Designing a nanobody against an FrmR family regulator

The target is an FrmR family DNA-binding transcriptional regulator from Actinomycetota: MSGTTKGDLFLRLRRIEGQIRGISKMVEEDRYCPEILDQVSAATRALERVALAILDDHVSHCVVEAVKLGGEEQEAKLREASTAIARLVRT

The starting nanobody is: QVQLVESGGGLVQSGDSLRLSCTASGRGFSDYDFGWYRQAPGKRRELVADINTEGDPLYADSVKGRFTISRDNTKDTVYLQMNSLKPEDTAVYYCNAWNFLTNKEYWGKGTQVTVSS

A model of the two together, with the target as the first chain:
């Protein structure tokens, strides 16, 4: 994982950590449920963006390495990228 | 809602220290996580340091061991102590506040730091 991508992910994850703290505080305070659900939805979407960023970085790495390789090694690297994509699509 | 005013920037020589201050006006200082970002000409704005409401800091690798972020909840102020400054630290430094309850973000106008060799 590149240093720039890693730094961006750390920032996003710090923000998600704060969102979870905010949700916990809203629950403790017995805040209006739809407000809490809105914040849960926001945190879920933020995590999905993190997952997509991780996948994008991995697939890009796989493609770059596959270009340098041939034969079975190239095919294996491309299958690795496909497997990562399938994993994110499936639960 | 919060307004942020940075101060403490300036021109210094390599090896010197500076302390930046970011004073937040508005309600709910304790509902914010704060950060310092910097942007050099021709480069993307990058995180320098971040501090959450519990006082836990996060630093960019390029500044670890030289910079210290802190917050004073009694003065509604966030600080960035910058030691052992290098010419590479030259940038506009921005204060950032992020409300972790509402997911809203606020920025200061920035303060210039210039480090000459």
């Amino acid at each position: 994982m590149s240093g720039t991508t890693k730094g961006d992910l750390f920032l996003r994850l710090r923000r998600i950590e704060g969102q979870i703290r905010g949700i916990s505080k809203m629950v403790e305070e017995d805040r209006y449920c739809p407000e809490i659900l809105d914040q849960v939805s926001a945190a879920t979407r933020a995590l999905e963006r993190v997952a997509l960023a991780i996948l994008d970085d991995h697939v890009s790495h796989c493609v770059v390495e596959a270009v340098k390789l041939g034969g079975e090694e190239q095919e294996a690297k491309l299958r690795e990228a496909s497997t990562a994509i399938a994993r994110l699509v499936r639960t | 809602q919060v307004q942020l005013v940075e101060s403490g920037g300036g021109l210094v020589q390599s090896g010197d220290s500076l302390r930046l201050s970011c004073t937040a006006s508005g309600r709910g200082f304790s509902d914010y996580d704060f950060g310092w970002y910097r942007q050099a000409p021709g480069k993307r704005r990058e995180l320098v340091a971040d501090i959450n409401t519990e006082g836990d800091p996060l630093y960019a690798d390029s500044v670890k061991g030289r910079f210290t972020i802190s917050r004073d909840n009694t003065k509604d102020t966030v600080y960035l102590q910058m030691n052992s400054l290098k010419p590479e630290d030259t940038a506009v430094y921005y204060c950032n506040a992020w409300n972790f309850l509402t997911n809203k973000e606020y920025w200061g106008k920035g303060t210039q730091v210039t480090v000459s060799s």

The site is a largely helical surface where the target's basic R14, R15, R21 and K25 surround G18 and G22, which lack side chains. Initially, the binder's D50, E105, D33 and D31 form salt bridges with those basic residues, respectively, while its CDR3 loop covers the glycines.

All structures and binding effects here are computed estimates that only experiments could confirm. Residues are numbered sequentially along each chain, not by an antibody scheme. Each design makes replacements in the incumbent, the best binder so far.

1. Problem: In the binder, L58 of CDR2 rests against the target's R14, while in CDR3, F100 covers G18 and G22 and T102 grazes Q39. What does L58→R/F100→W/T102→S do? Solution: It is computed to be unfavorable, and the starting design stays. No reliable pose emerges. Arginine beside R14 may be repelled, but the replacements cannot be judged separately.

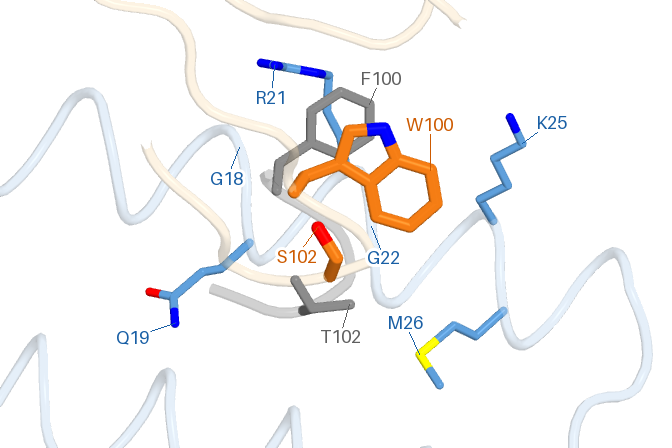
F100→W and T102→S near the target's G18, G22 and K25, with old side chains gray, new ones orange and target residues blue. These views use one predicted model apiece and draw its polar contacts as dashes; the description keeps to bonds found in a majority of the models.

2. Problem: The binder's N103, in CDR3, only brushes the target's Q19 and Q39. How does N103→S fare? Solution: It is computed to be about neutral and is not kept. Serine hydrogen-bonds to both glutamines, and the binder's L47 and D50 now meet the target's L11, so new contacts need not bring a gain.

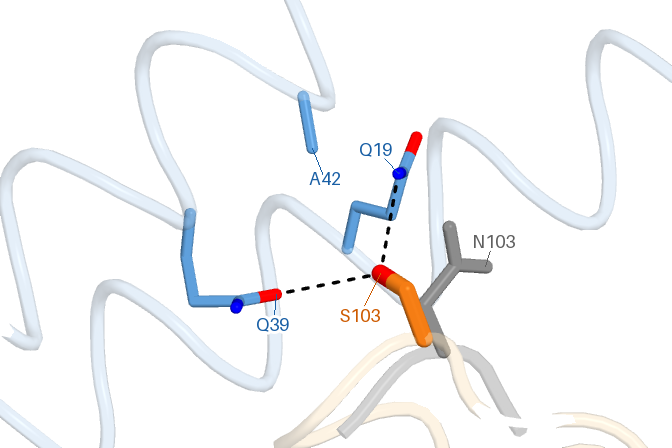
N103→S beside the target's Q19, Q39 and A42.

3. Problem: D56, in CDR2, makes a backbone hydrogen bond with the target's R14. What follows from the charge reversal D56→K? Solution: The design is computed to be favorable and becomes the incumbent. The same bond persists, and the contacts do not explain the gain.

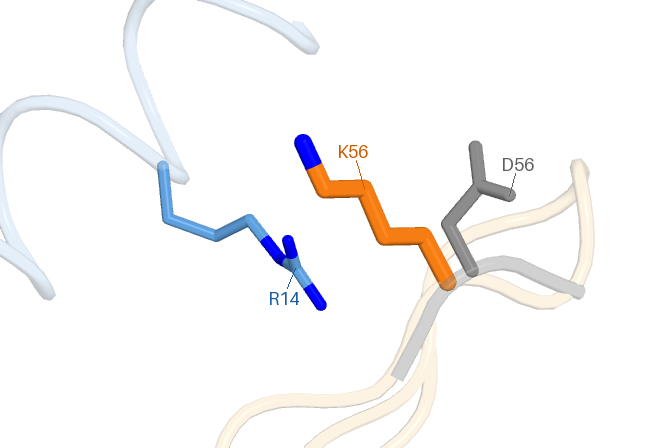
D56→K beside the target's R14.

4. Problem: D31, in CDR1, pairs with the target's K25; W98, in CDR3, lies against R15, G18 and Q19; and F100 covers G18, R21 and G22. What about D31→E/W98→Y/F100→D? Solution: This combination is computed to be unfavorable and is dropped. Its placement is uncertain. A smaller ring and a charge over the glycines could each weaken packing.

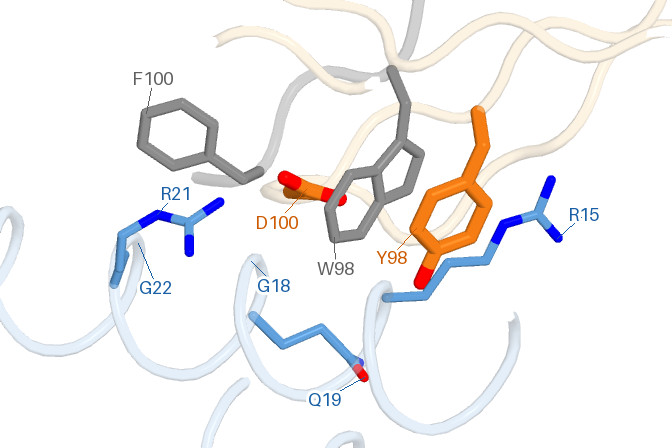
F100→D and W98→Y near the target's R15, G18, Q19 and G22.

5. Problem: In CDR3, N96 now barely reaches the target's R15, F100 covers the glycines and R21, and N103 skims Q19, Q39 and A42. What happens with N96→W/F100→N/N103→S? Solution: The result is computed to be strongly favorable, and all are carried forward. W96 packs against R15, N100 against G18, and S103 hydrogen-bonds to Q19 and Q39. The binder's D50 gains a salt bridge with R15, while its D33 loses the one with R21. Tryptophan's broad ring plausibly suits arginine's flat, charged end, though this design isolates no single cause.

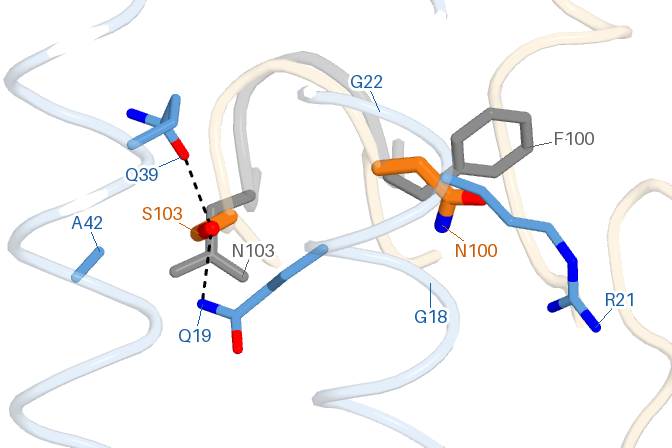
F100→N and N103→S near the target's G18, Q19 and Q39.

6. Problem: D50, in CDR2, forms salt bridges with the target's R14 and R15. How does D50→W compare? Solution: It is computed to be unfavorable, so aspartate stays. Tryptophan packs against both arginines but cannot offset their charge, a likely cost. The binder's E105 pairs with R15, while its K56 loses the bond to R14.

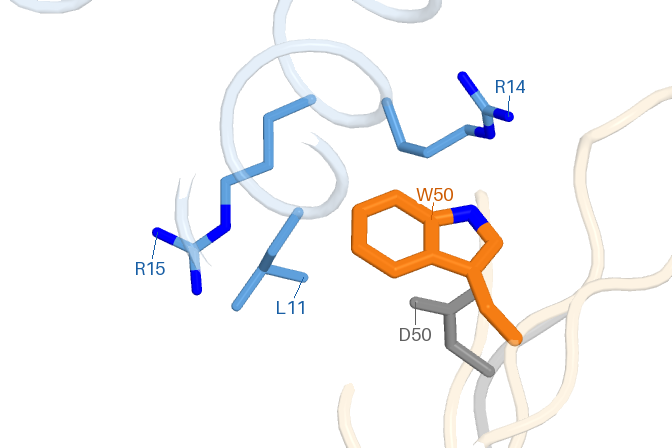
D50→W beside the target's L11, R14 and R15.

7. Problem: D50 holds those same arginines, N52 of CDR2 grazes the target's R14 and R21, and T102 grazes Q39. What does D50→Y/N52→E/T102→Y bring? Solution: The set is computed to be strongly unfavorable and is discarded. No dependable pose is found. Losing the acid at 50 may contribute, despite the new one nearby.

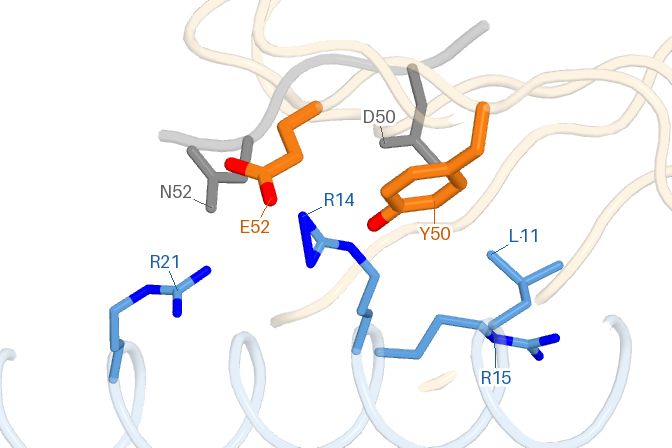
D50→Y and N52→E near the target's R14, R15 and R21.

8. Problem: S30, in CDR1, barely meets the target's K25; in CDR2, I51 brushes R14 and L58 packs against it. What is the effect of S30→D/I51→L/L58→V? Solution: Computed to be favorable, this design becomes the incumbent. V58 touches the target's F10 as well as R14, D30 has no lasting contact, and L51 remains marginal. The binder's D33 gains packing with R15, and its D50 shifts packing from R14 to L11. Compact valine may fit better, but the credit cannot be divided.

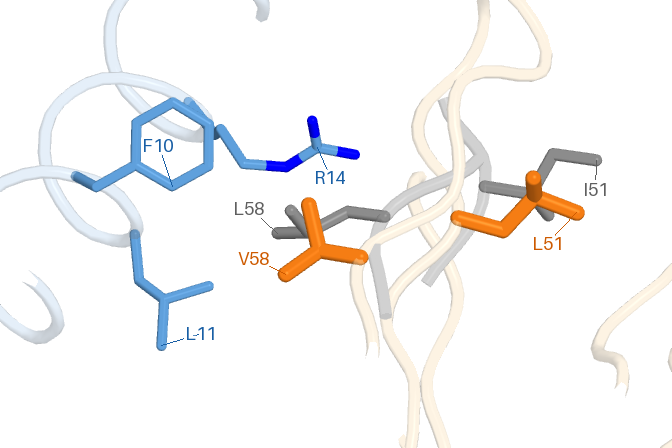
L58→V and I51→L near the target's F10, L11 and R14.

9. Problem: N100 sits against the target's G18. What happens when N100→F restores the original ring? Solution: The reversal is computed to be strongly unfavorable, and asparagine stays. Phenylalanine reaches G22 too, but the binder's D33 loses its packing and salt bridge with R15, and its D50 leaves L11. The ring may shift how the whole binder sits.

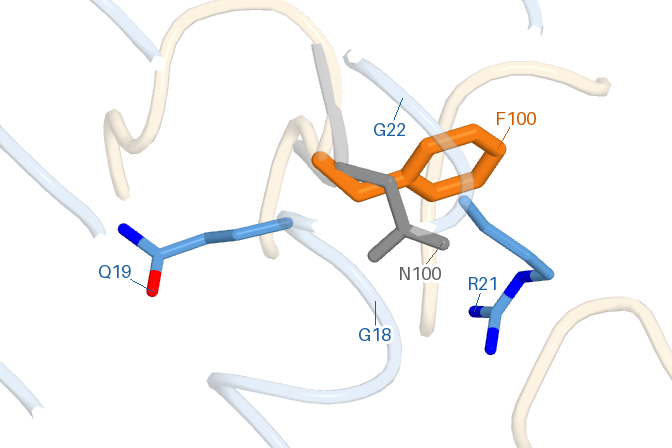
N100→F beside the target's G18 and G22.

10. Problem: T102 has only glancing contact with the target's Q39. Does T102→S matter? Solution: It is computed to make little difference, so threonine remains. Serine grazes Q39 in the same way, suggesting that the methyl group contributes little.

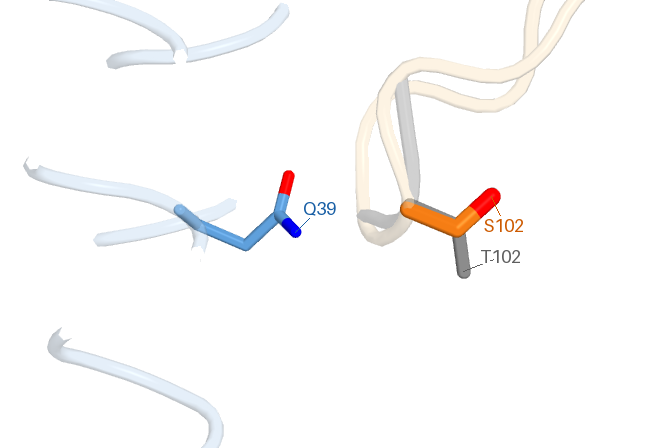
T102→S beside the target's Q39.

11. Problem: With N100 still against the target's G18, how does the smaller residue in N100→S perform? Solution: It is computed to be strongly unfavorable and is rejected. Serine keeps the G18 contact, but the binder's D50 stops packing against L11, and its S103 against Q19. Since phenylalanine also loses, asparagine's intermediate size or amide group probably matters.

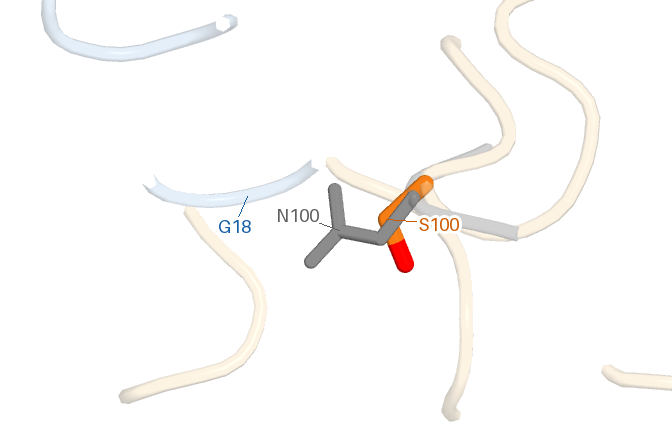
N100→S beside the target's G18.

12. Problem: L51 brushes the target's R14, W96 lies against R15, and S103 bonds to Q19 and Q39. What comes of L51→D/W96→Y/S103→T? Solution: Together they are computed to be strongly unfavorable, leaving the incumbent in place. The pose is unreliable. Position 51 usually faces a nanobody's core, where a charge could be disruptive, but any of the replacements may be responsible.

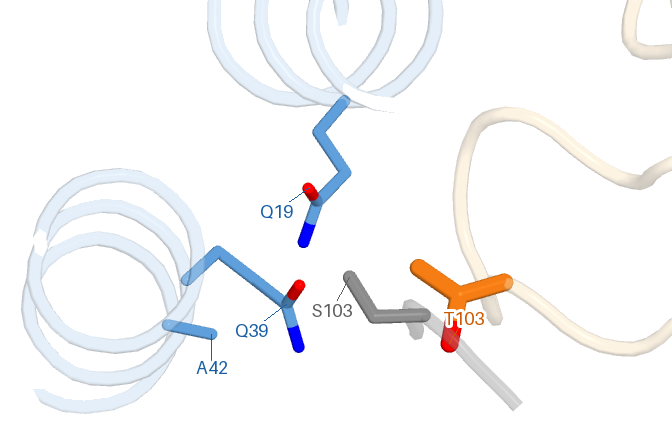
S103→T near the target's Q19, Q39 and A42.

13. Problem: L101, in CDR3, packs against the target's G22, K25 and M26. What does L101→G do? Solution: The replacement is computed to be unfavorable, and leucine is retained. Glycine only skims M26 and Q39, so the likely cost is lost nonpolar packing, perhaps with a looser loop.

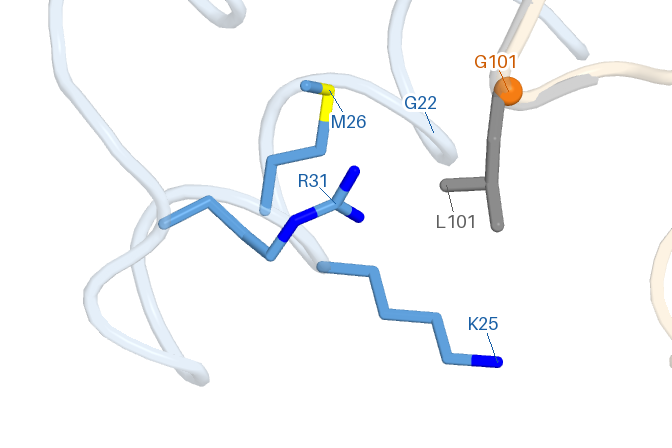
L101→G beside the target's G22, K25 and M26.

14. Problem: V58 touches the target's F10 and R14, W96 covers R15, and S103 links Q19 and Q39. How do the original residues fare in V58→L/W96→N/S103→N? Solution: Their return is computed to be strongly unfavorable and is not adopted. L58 misses F10, N96 hydrogen-bonds to R15 instead of packing, and N103 bonds only to Q19. The binder's E105 pairs with R15 as its D33 and D50 let go. That rearrangement may be part of the cost.

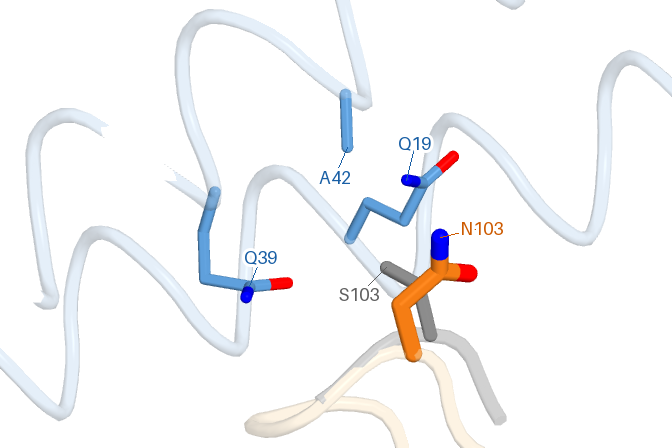
S103→N near the target's Q19 and Q39.

15. Problem: D50 pairs with the target's R14 and R15, T53 of CDR2 grazes R21, and S103 bonds to the glutamines. What about D50→N/T53→S/S103→V? Solution: This design is computed to be strongly unfavorable and is set aside. It has no trustworthy pose. Asparagine lacks the charge and valine the hydroxyl, and either loss could matter.

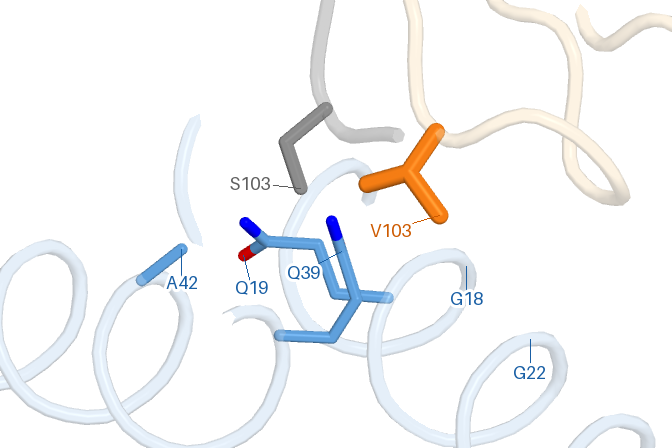
S103→V near the target's G18, Q19 and Q39.

16. Problem: L51 skims the target's R14, E54 of CDR2 forms a salt bridge with R21, and S103 bonds to Q19 and Q39. What follows from L51→F/E54→K/S103→V? Solution: The outcome is computed to be strongly unfavorable, and the incumbent stands. The binder cannot be placed with confidence. Lysine facing R21 and valine between polar partners are plausible, unseparated causes.

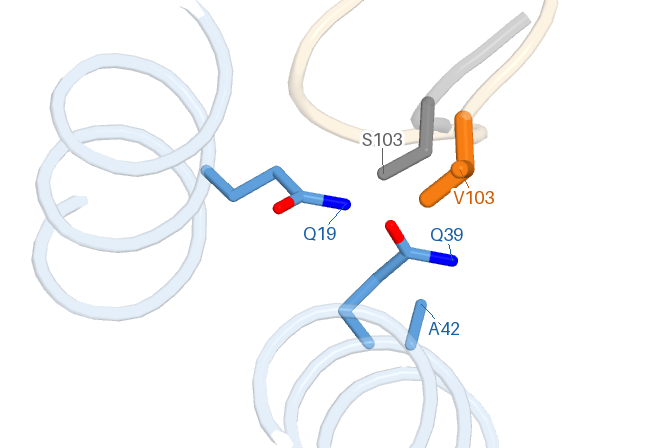
S103→V laid onto the earlier design's pose, near the target's Q19 and Q39.

The best binder overall is design 8, carrying S30→D/I51→L/D56→K/L58→V/N96→W/F100→N/N103→S: QVQLVESGGGLVQSGDSLRLSCTASGRGFDDYDFGWYRQAPGKRRELVADLNTEGKPVYADSVKGRFTISRDNTKDTVYLQMNSLKPEDTAVYYCWAWNNLTSKEYWGKGTQVTVSS

It is computed to be far more favorable than the start, with moderate confidence in its interface.

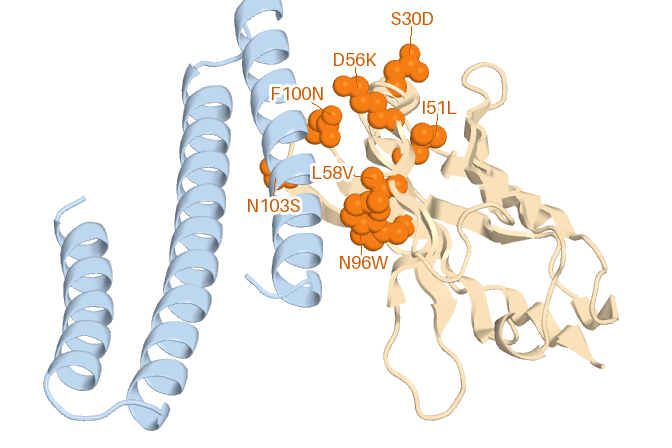
The final complex, with the target pale blue, the binder pale orange and side chains differing from the start as orange spheres.

For this target, the predictions favor acids facing the basic residues: the binder's D50 at R14 and R15, supported by D33 at R15, E54 at R21 and D31 at K25. They also favor N100 against the target's G18 and nonpolar L101 across G22, K25 and M26. Of these, positions 50, 100 and 101 have support from single replacements, as does the unexplained preference for K56.

The favored binder also places aromatic W96 and W98 against the target's R15, compact V58 by F10, and small, polar S103 between Q19 and Q39, though their support comes from combined replacements. Position 102 tolerates serine or threonine. The predictions argue against trading the acid at 50 for a ring, putting phenylalanine or serine at 100 in this binder, or removing the side chain at 101.